User: How can a binder grip a site made mostly of loops, where greasy leucines lie among charged side chains and backbone groups that need hydrogen-bond partners? The target is a FAS1-like dehydratase domain-containing protein from Dehalococcoides.

Target sequence: MLNTKYTLEDLRANPGLKLLPLRLVIERGMVERFCRATGDDVENWQAEAPPSLALTLGFGQMLEAISADNITVLHGSSELESLKPLEIGQEVVVETSLLSLRERPGKMGLSSFLNFEMQVSNNKGELLAKVCQLAIVYSA

Starting nanobody: QLQLVESGGGLVQAGGSMRLSCAASGSISNDIMGWHRQAPGKQRELVAAISNNVGFYDDSVKGRFTISRDNTKNTVYLQMNSLKVEDTAVYYCARISGGYTDADYWGQGTQVTVSS

In silico complex, binder last:
Amino acid sequence: MLNTKYTLEDLRANPGLKLLPLRLVIERGMVERFCRATGDDVENWQAEAPPSLALTLGFGQMLEAISADNITVLHGSSELESLKPLEIGQEVVVETSLLSLRERPGKMGLSSFLNFEMQVSNNKGELLAKVCQLAIVYSA
Amino acid sequence: QLQLVESGGGLVQAGGSMRLSCAASGSISNDIMGWHRQAPGKQRELVAAISNNVGFYDDSVKGRFTISRDNTKNTVYLQMNSLKVEDTAVYYCARISGGYTDADYWGQGTQVTVSS
Repeated sequence: MLNTKYTLEDLRANPGLKLLPLRLVIERGMVERFCRATGDDVENWQAEAPPSLALTLGFGQMLEAISADNITVLHGSSELESLKPLEIGQEVVVETSLLSLRERPGKMGLSSFLNFEMQVSNNKGELLAKVCQLAIVYSA
Repeated sequence: QLQLVESGGGLVQAGGSMRLSCAASGSISNDIMGWHRQAPGKQRELVAAISNNVGFYDDSVKGRFTISRDNTKNTVYLQMNSLKVEDTAVYYCARISGGYTDADYWGQGTQVTVSS
């Protein structure tokens, strides 16, 4: 698998940039770990995952992609639109795009505000969830 | 639907260079495109991919190969420098979709043979 990291210059120069798509299975163990971490009762989620699991599915790939040159990455905010259930055992595709990049000066120098959108779809192409993640990055 | 046609392959001596082209029958400007290769007896492997104008490379070709695109010509290129005998393979242009290195459209391939 290719390790893909972007510099801030890459991100600035490429509005709408798409990350390589992820294909993964919603596994029961994944849901169990998520429930443990969030204080949810896994017994509530026999056939379906909690809708908020969608927030996690592309997050690691996003962080890996923007961590080039040992820049500092902070999570700013998350938004979730849940459209259809995440079924345990189903295969999903996560497609991530950089929607916008804004730069602001501050005490620590220039900060970049990266707004990513993740679209989570099943193997029939139906959209299950949309996630927006705001990442804040600055050079050390 | 979408057709991809590779060209530019052939015979080259080790240390040499070669440029492959991939012409698409329609717009690919919003697509992630890739070059895969398949050596005899091996599985097909992704060696380079391009999203917008940012290229990604397998470690075996990083620093030697450059992927690029010209969206006005619906064409993707692979510039291969410092070629090695182990680069010998059929090279395929593909549109990446549906997962890691999965593709929904493939070209017919172009042979690259690197001789010592």

Model: It has to cover the greasy surface while making up for the water that polar groups lose. All structures and binding changes here come from computer predictions, not measurements. Numbering is sequential along each chain, without an antibody scheme. Replacements are in the binder, the residues they touch are the target's, and each design builds on the incumbent, the best so far.

User: Binder Val54 rests against target Tyr6, Asp10, Asn14 and Leu17, Asp58 grazes Leu2, and Gly98's backbone hydrogen-bonds to Arg23. Which binds more tightly, the start or a design with V54T, D58N and G98W?

Model: The start, by a wide predicted margin. The variant has no reliable pose, so the cause is unclear.

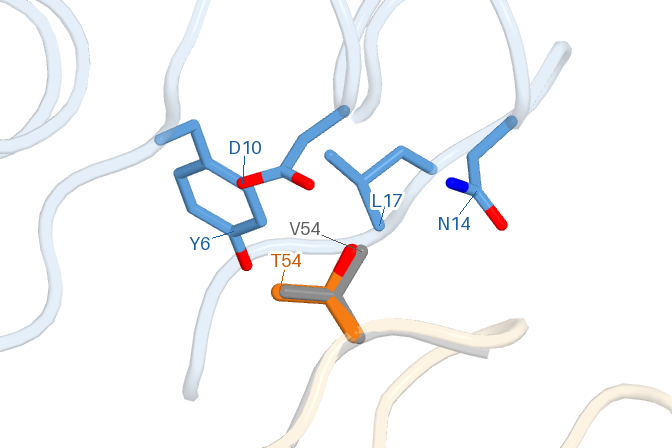
V54T overlaid on the earlier pose near target Tyr6, Asp10, Asn14 and Leu17, with the old side chain gray, the new orange and the target's residues blue. Throughout, dashed lines are the polar contacts of just the one model drawn; the text counts only contacts that most of the models share.

User: Binder Tyr100, in CDR3, skims Pro21. Is Y100L, together with D58V and G98E, harmful or helpful?

Model: Harmful, the model suggests. Val58 meets Leu2, Leu100 meets Leu2 and Leu20, and Glu98 salt-bridges to Arg23 while touching Val93. These added contacts do not explain the loss.

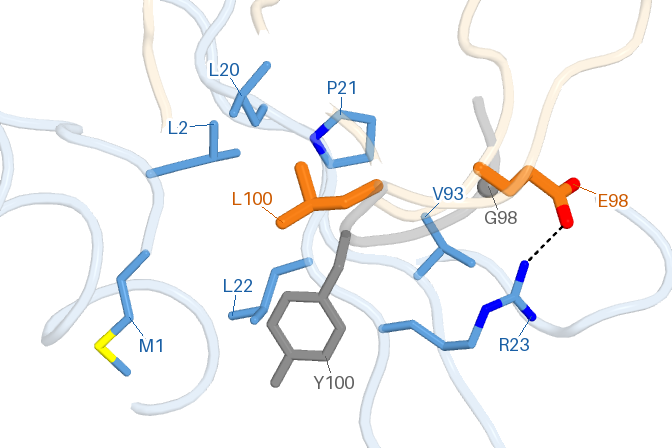
Y100L and G98E near target Leu2, Leu20, Pro21, Arg23 and Val93.

User: In CDR2, binder Phe56 lies against Thr4 and Tyr6. Are F56Q and Y100E likely to strengthen binding?

Model: Yes, in the prediction, and this becomes the incumbent. Gln56 keeps both contacts and hydrogen-bonds to the backbone of Thr4 and Lys5, which a phenyl ring cannot do. Glu100 only brushes Met1, Leu2 and Leu20, while binder Ile96 gains Leu20 and binder Gly99 a backbone bond with Pro21. Satisfying the loop's backbone plausibly helps, though neither replacement is tested alone.

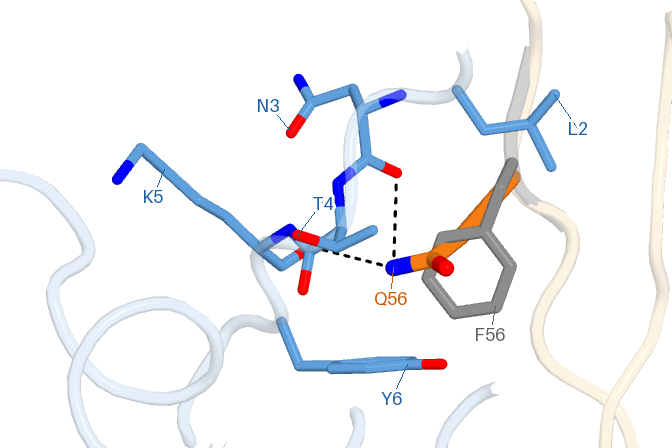
F56Q beside target Thr4, Lys5 and Tyr6.

User: Binder Asn52 touches Asn14 and Leu17 and hydrogen-bonds to Pro15's backbone. If N52Y, V54T and E100M were the only differences from the incumbent, would binding remain the same?

Model: No, it is predicted to fall sharply. No trustworthy pose emerges, so crowding by the tyrosine is only a guess.

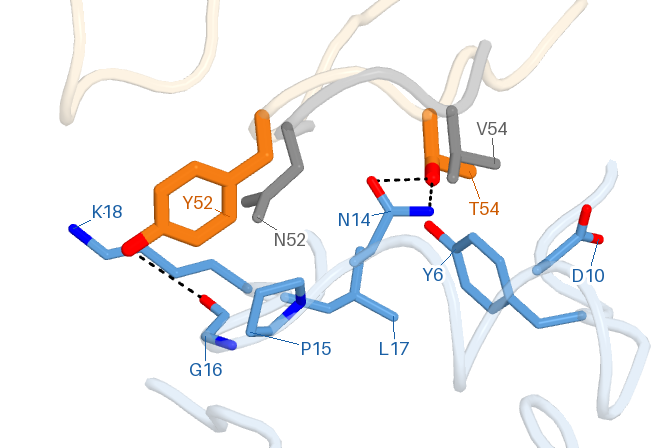
N52Y and V54T near target Tyr6, Asn14, Pro15 and Leu17.

User: Binder Asn53 bonds to Asn14 through its own backbone. Is binding worse or better with N53R and V54T?

Model: Worse, as modelled. Arg53 keeps that bond, and Thr54 touches Tyr6 and Asp10 and hydrogen-bonds to Asn14, but binder positions 52 and 54 both lose Leu17. A hydroxyl may suit this partly greasy spot less than valine's methyl, or the arginine may be responsible.

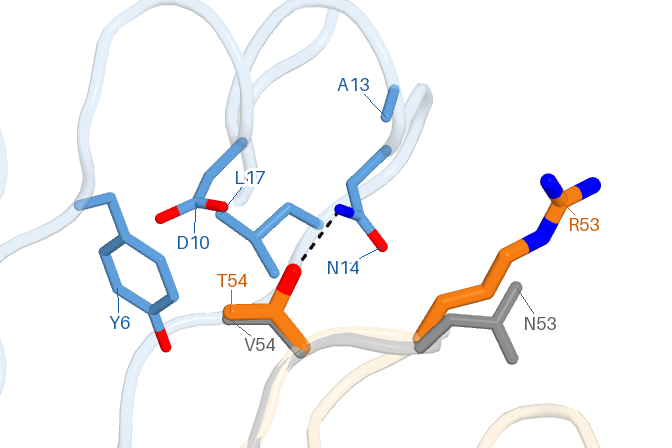
V54T and N53R near target Tyr6, Asp10, Asn14 and Leu17.

User: Binder Ala49 grazes Leu2 and Leu20, and Ser51 hydrogen-bonds to Lys18's backbone. Which binds more tightly, the incumbent or a design with A49T, S51T and N53D?

Model: The incumbent is predicted to, by far. All three keep their contacts, Thr51 adds packing against Leu17 and Lys18, and binder Gln56 reaches Asn3, but binder Ile96 loses Leu20. The branched threonines may shift the fit.

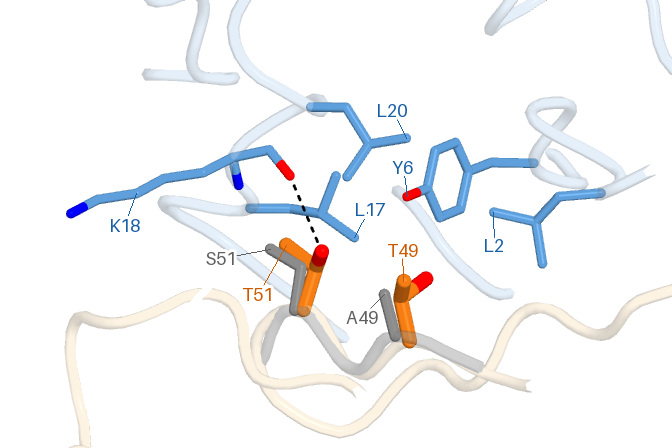
S51T and A49T near target Leu2, Leu17, Lys18 and Leu20.

User: In CDR1, binder Ile32 leans on Lys18 and Leu20. Are I32M and V54F harmful or helpful?

Model: Harmful, by the calculation. Met32 adds Leu19 and Phe54 keeps valine's partners, but binder Asn52 loses its packing and binder Asn53 its bond to Asn14. The larger ring may push CDR2 away.

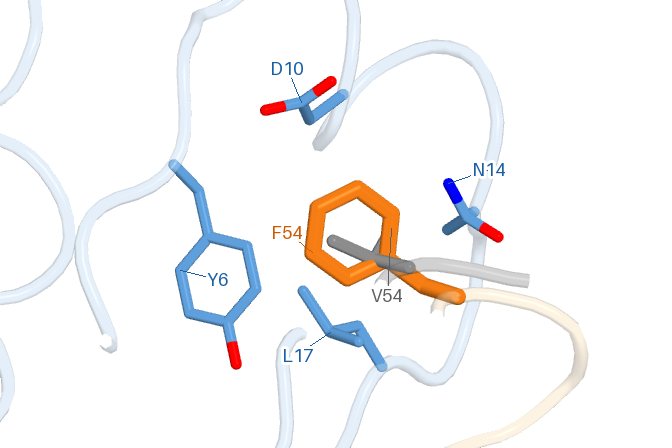
V54F among target Tyr6, Asp10, Asn14 and Leu17.

User: Binder Gln56 holds the backbone of Thr4 and Lys5. Is Q56K, with N52E and V54S, likely to strengthen binding?

Model: No, predicted binding is much weaker, with no dependable pose. Changing three CDR2 contact residues together may remove too much support.

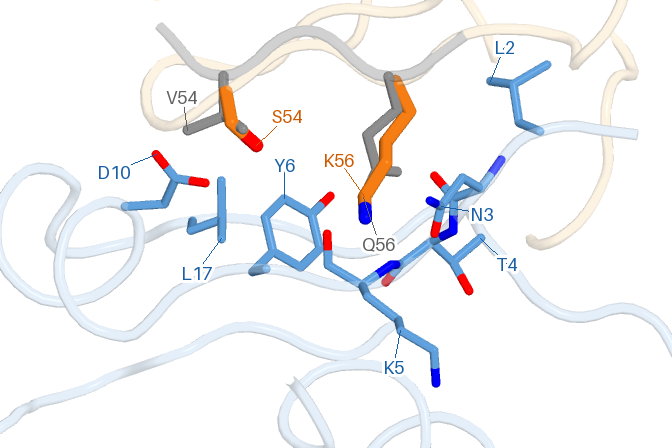
Q56K and V54S overlaid on the earlier pose near target Thr4, Lys5, Tyr6 and Asp10.

User: Binder Asp58 now hydrogen-bonds to Met1's backbone, and Asn52 still contacts Asn14, Pro15 and Leu17. With only N52G and D58E, would binding remain the same?

Model: No, it is expected to increase, and both replacements carry forward. Gly52 merely brushes Asn14 and Leu17, as Glu58 does Leu2. Binder Val54 loses Asn14 and Leu17, and binder Gly99 its Pro21 bond. Contacts do not explain the gain, though glycine might relieve strain in the loop.

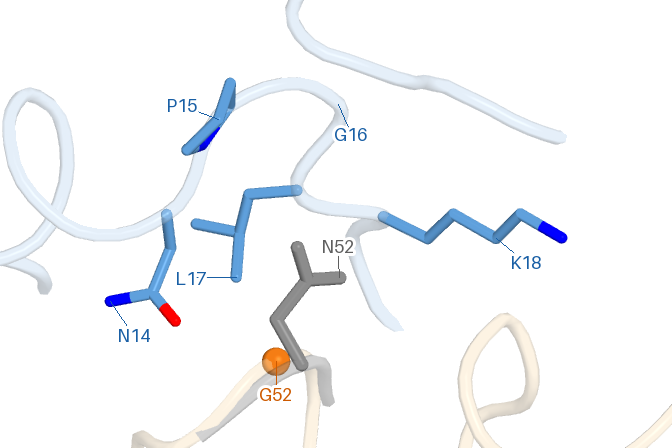
N52G beside target Asn14, Pro15 and Leu17.

User: Binder Asn30's backbone bonds to Lys18, which Ile32 also touches. Is binding worse or better with N30W and I32E?

Model: Far worse in the model, and the pose is uncertain. Placing a carboxylate against target Leu20 could be costly, as could the bulky tryptophan.

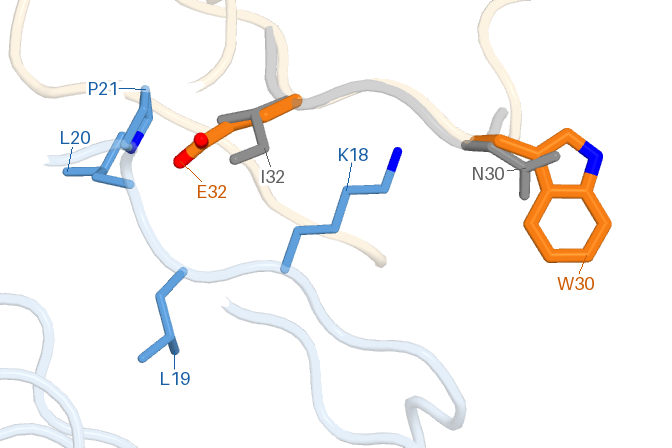
N30W and I32E overlaid on the earlier pose near target Lys18, Leu19 and Leu20.

User: Binder Tyr57 skims Leu2 and Asn3, and Asp102 salt-bridges to Arg23. Which binds more tightly, the incumbent or a design with Y57W and D102Q?

Model: The incumbent, as computed. Trp57 stays peripheral, Gln102 touches Arg23 without pairing charges, and binder Glu100 loses Leu20. The missing salt bridge is a likely contributor.

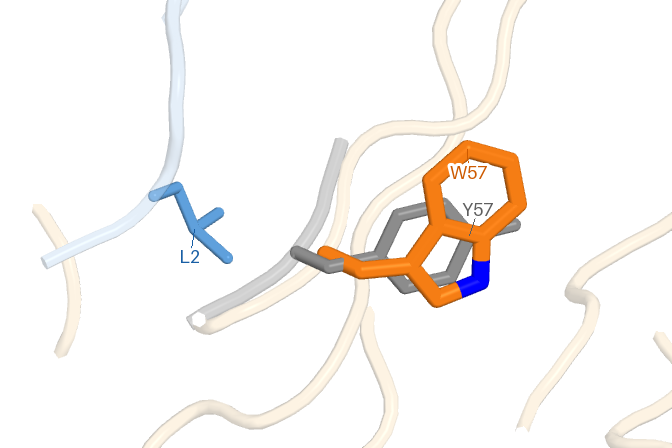
Y57W near target Leu2.

User: Binder Asn53 still bonds to Asn14, while Thr101 has no steady partner. Are N53D, Y57E and T101N harmful or helpful?

Model: Helpful, the prediction says, giving a new incumbent. Asp53 adds a hydrogen bond to Asn14, Glu57 grazes Leu2, and Asn101 stays unengaged. Binder Glu100 gains Leu2, while binder Gln56 loses Tyr6. Aspartate is a good acceptor for an amide, but N53D also appears in an earlier losing design, so any benefit seems to depend on context.

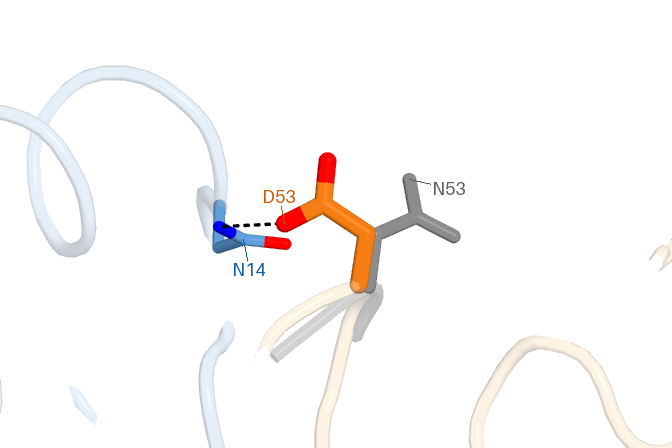
N53D beside target Asn14.

User: Binder Val54 now touches Tyr6 and Asp10, and Glu100 lies against Met1 and Leu2, bonding to Leu2's backbone. Are V54W, E100D and D102L likely to strengthen binding?

Model: No, they are predicted to weaken it greatly, leaving no credible pose. Leucine cannot salt-bridge to target Arg23, aspartate may be too short, and tryptophan too large.

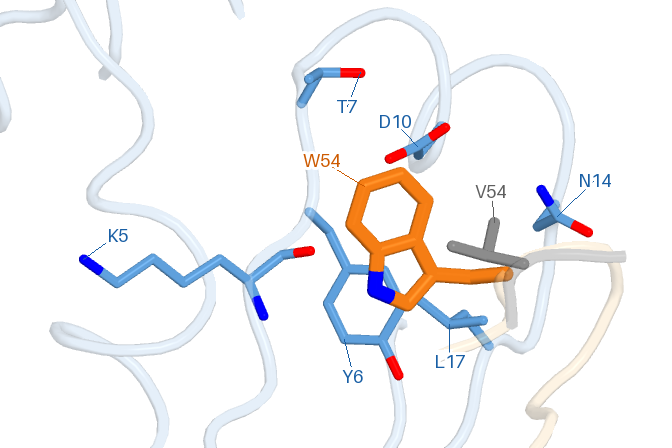
V54W overlaid on the earlier pose near target Tyr6, Asp10, Asn14 and Leu17.

User: Binder Glu58 brushes Met1 and Leu2, while Gly98 and Asp102 hold Arg23. With only E58F, G98E and D102E, would binding remain the same?

Model: No, computed binding drops steeply. Phe58 settles on Met1 and Leu2, but binder Leu46 and Glu100 lose Leu2. Glu98 touches Val93 and salt-bridges to Arg23, which Glu102 now merely rests against. The new contacts seem to displace existing ones.

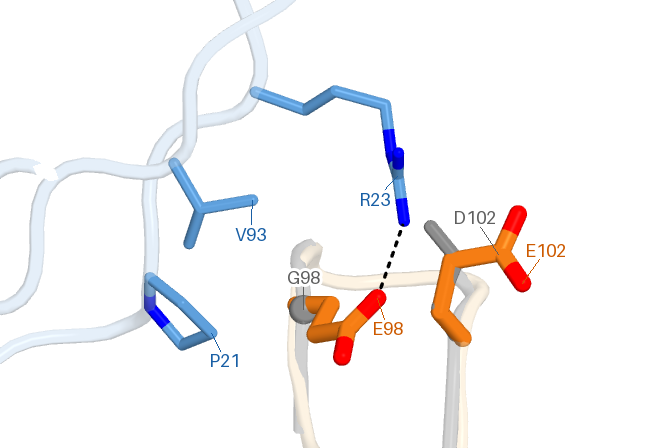
G98E and D102E near target Pro21, Arg23 and Val93.

User: Binder Ser97 grazes Pro21, Ile32 covers Lys18 and Leu20, and Asp53 holds Asn14. Is binding worse or better with I32Y, D53S and S97W?

Model: Much worse, as predicted. Tyr32 spans Lys18 through Pro21, Trp97 reaches Val93 and Glu95, and Ser53 keeps the Asn14 bonds. However, binder Ile96 loses Leu20, and binder Gln56 loses Leu2 and trades its Lys5 bond for Asn3. The large rings may shift the whole nanobody.

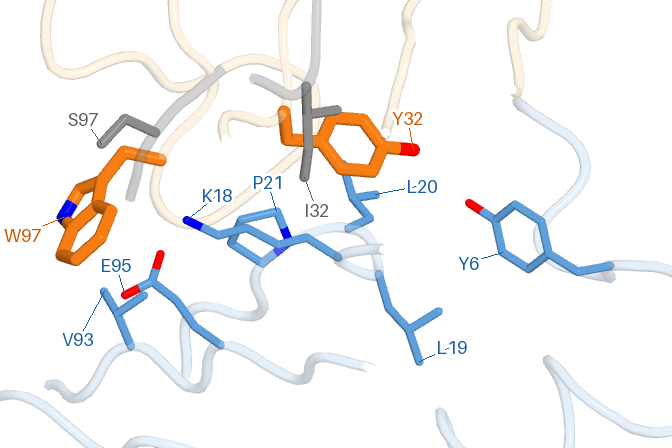
I32Y and S97W near target Lys18, Leu20, Pro21, Val93 and Glu95.

User: The incumbent's Gln56 touches Leu2 and Thr4 and bonds to Lys5's backbone. Which binds more tightly, that design or one with I32V and Q56R?

Model: The incumbent, by a large modelled margin. Arg56 salt-bridges to Asp10 and bonds to the backbone of Asn3 and Lys5, yet the shorter Val32 loses Leu20, and binder Glu100 releases Met1 and Leu2. Those losses probably outweigh the new charge pair.

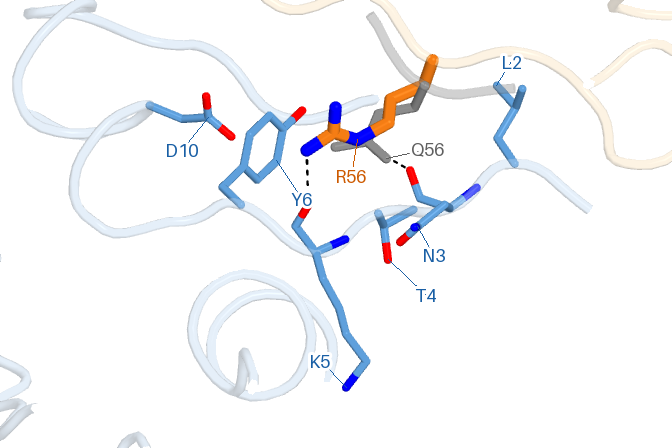
Q56R near target Asn3, Lys5, Tyr6 and Asp10.

User: Which design is best overall?

Model: The one carrying N52G, N53D, F56Q, Y57E, D58E, Y100E and T101N. It is predicted to bind far better than the start, with a confidently modelled interface.

Final sequence: QLQLVESGGGLVQAGGSMRLSCAASGSISNDIMGWHRQAPGKQRELVAAISGDVGQEEDSVKGRFTISRDNTKNTVYLQMNSLKVEDTAVYYCARISGGENDADYWGQGTQVTVSS

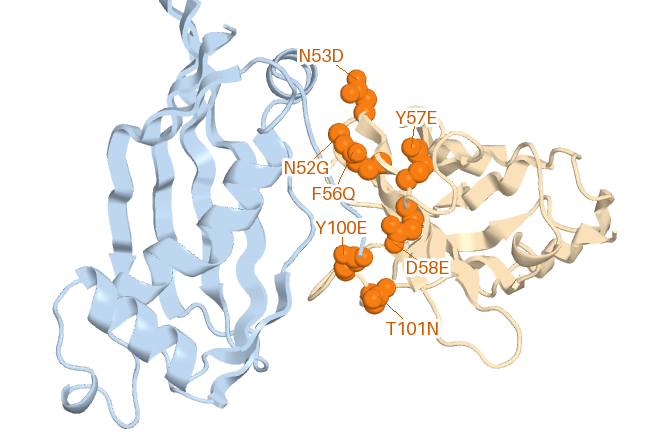
The final complex, with the target pale blue, the binder pale orange and side chains that differ from the start as orange spheres.

User: What does this target want from a binder?

Model: The predictions favor aliphatic side chains on its greasy patches: binder Ile32 and Ile96 at Leu20, framework Leu46 at Leu2, and compact Val54 at Tyr6. They favor polar partners for its loop backbone, with Ser51 at Lys18, Gln56 at Lys5 and Glu100 at Leu2. Binder Asp53, beside a flexible Gly52, holds Asn14, while Asp102's charge and Gly98's backbone hold Arg23.

Because replacements always come in groups, each preference is an inference. Still, the predictions argue against changing size or polarity at binder positions 32 and 54, placing a positive charge at 56, or replacing Gly98 or Asp102. They also disfavor bulk that wins new contacts at the expense of established ones.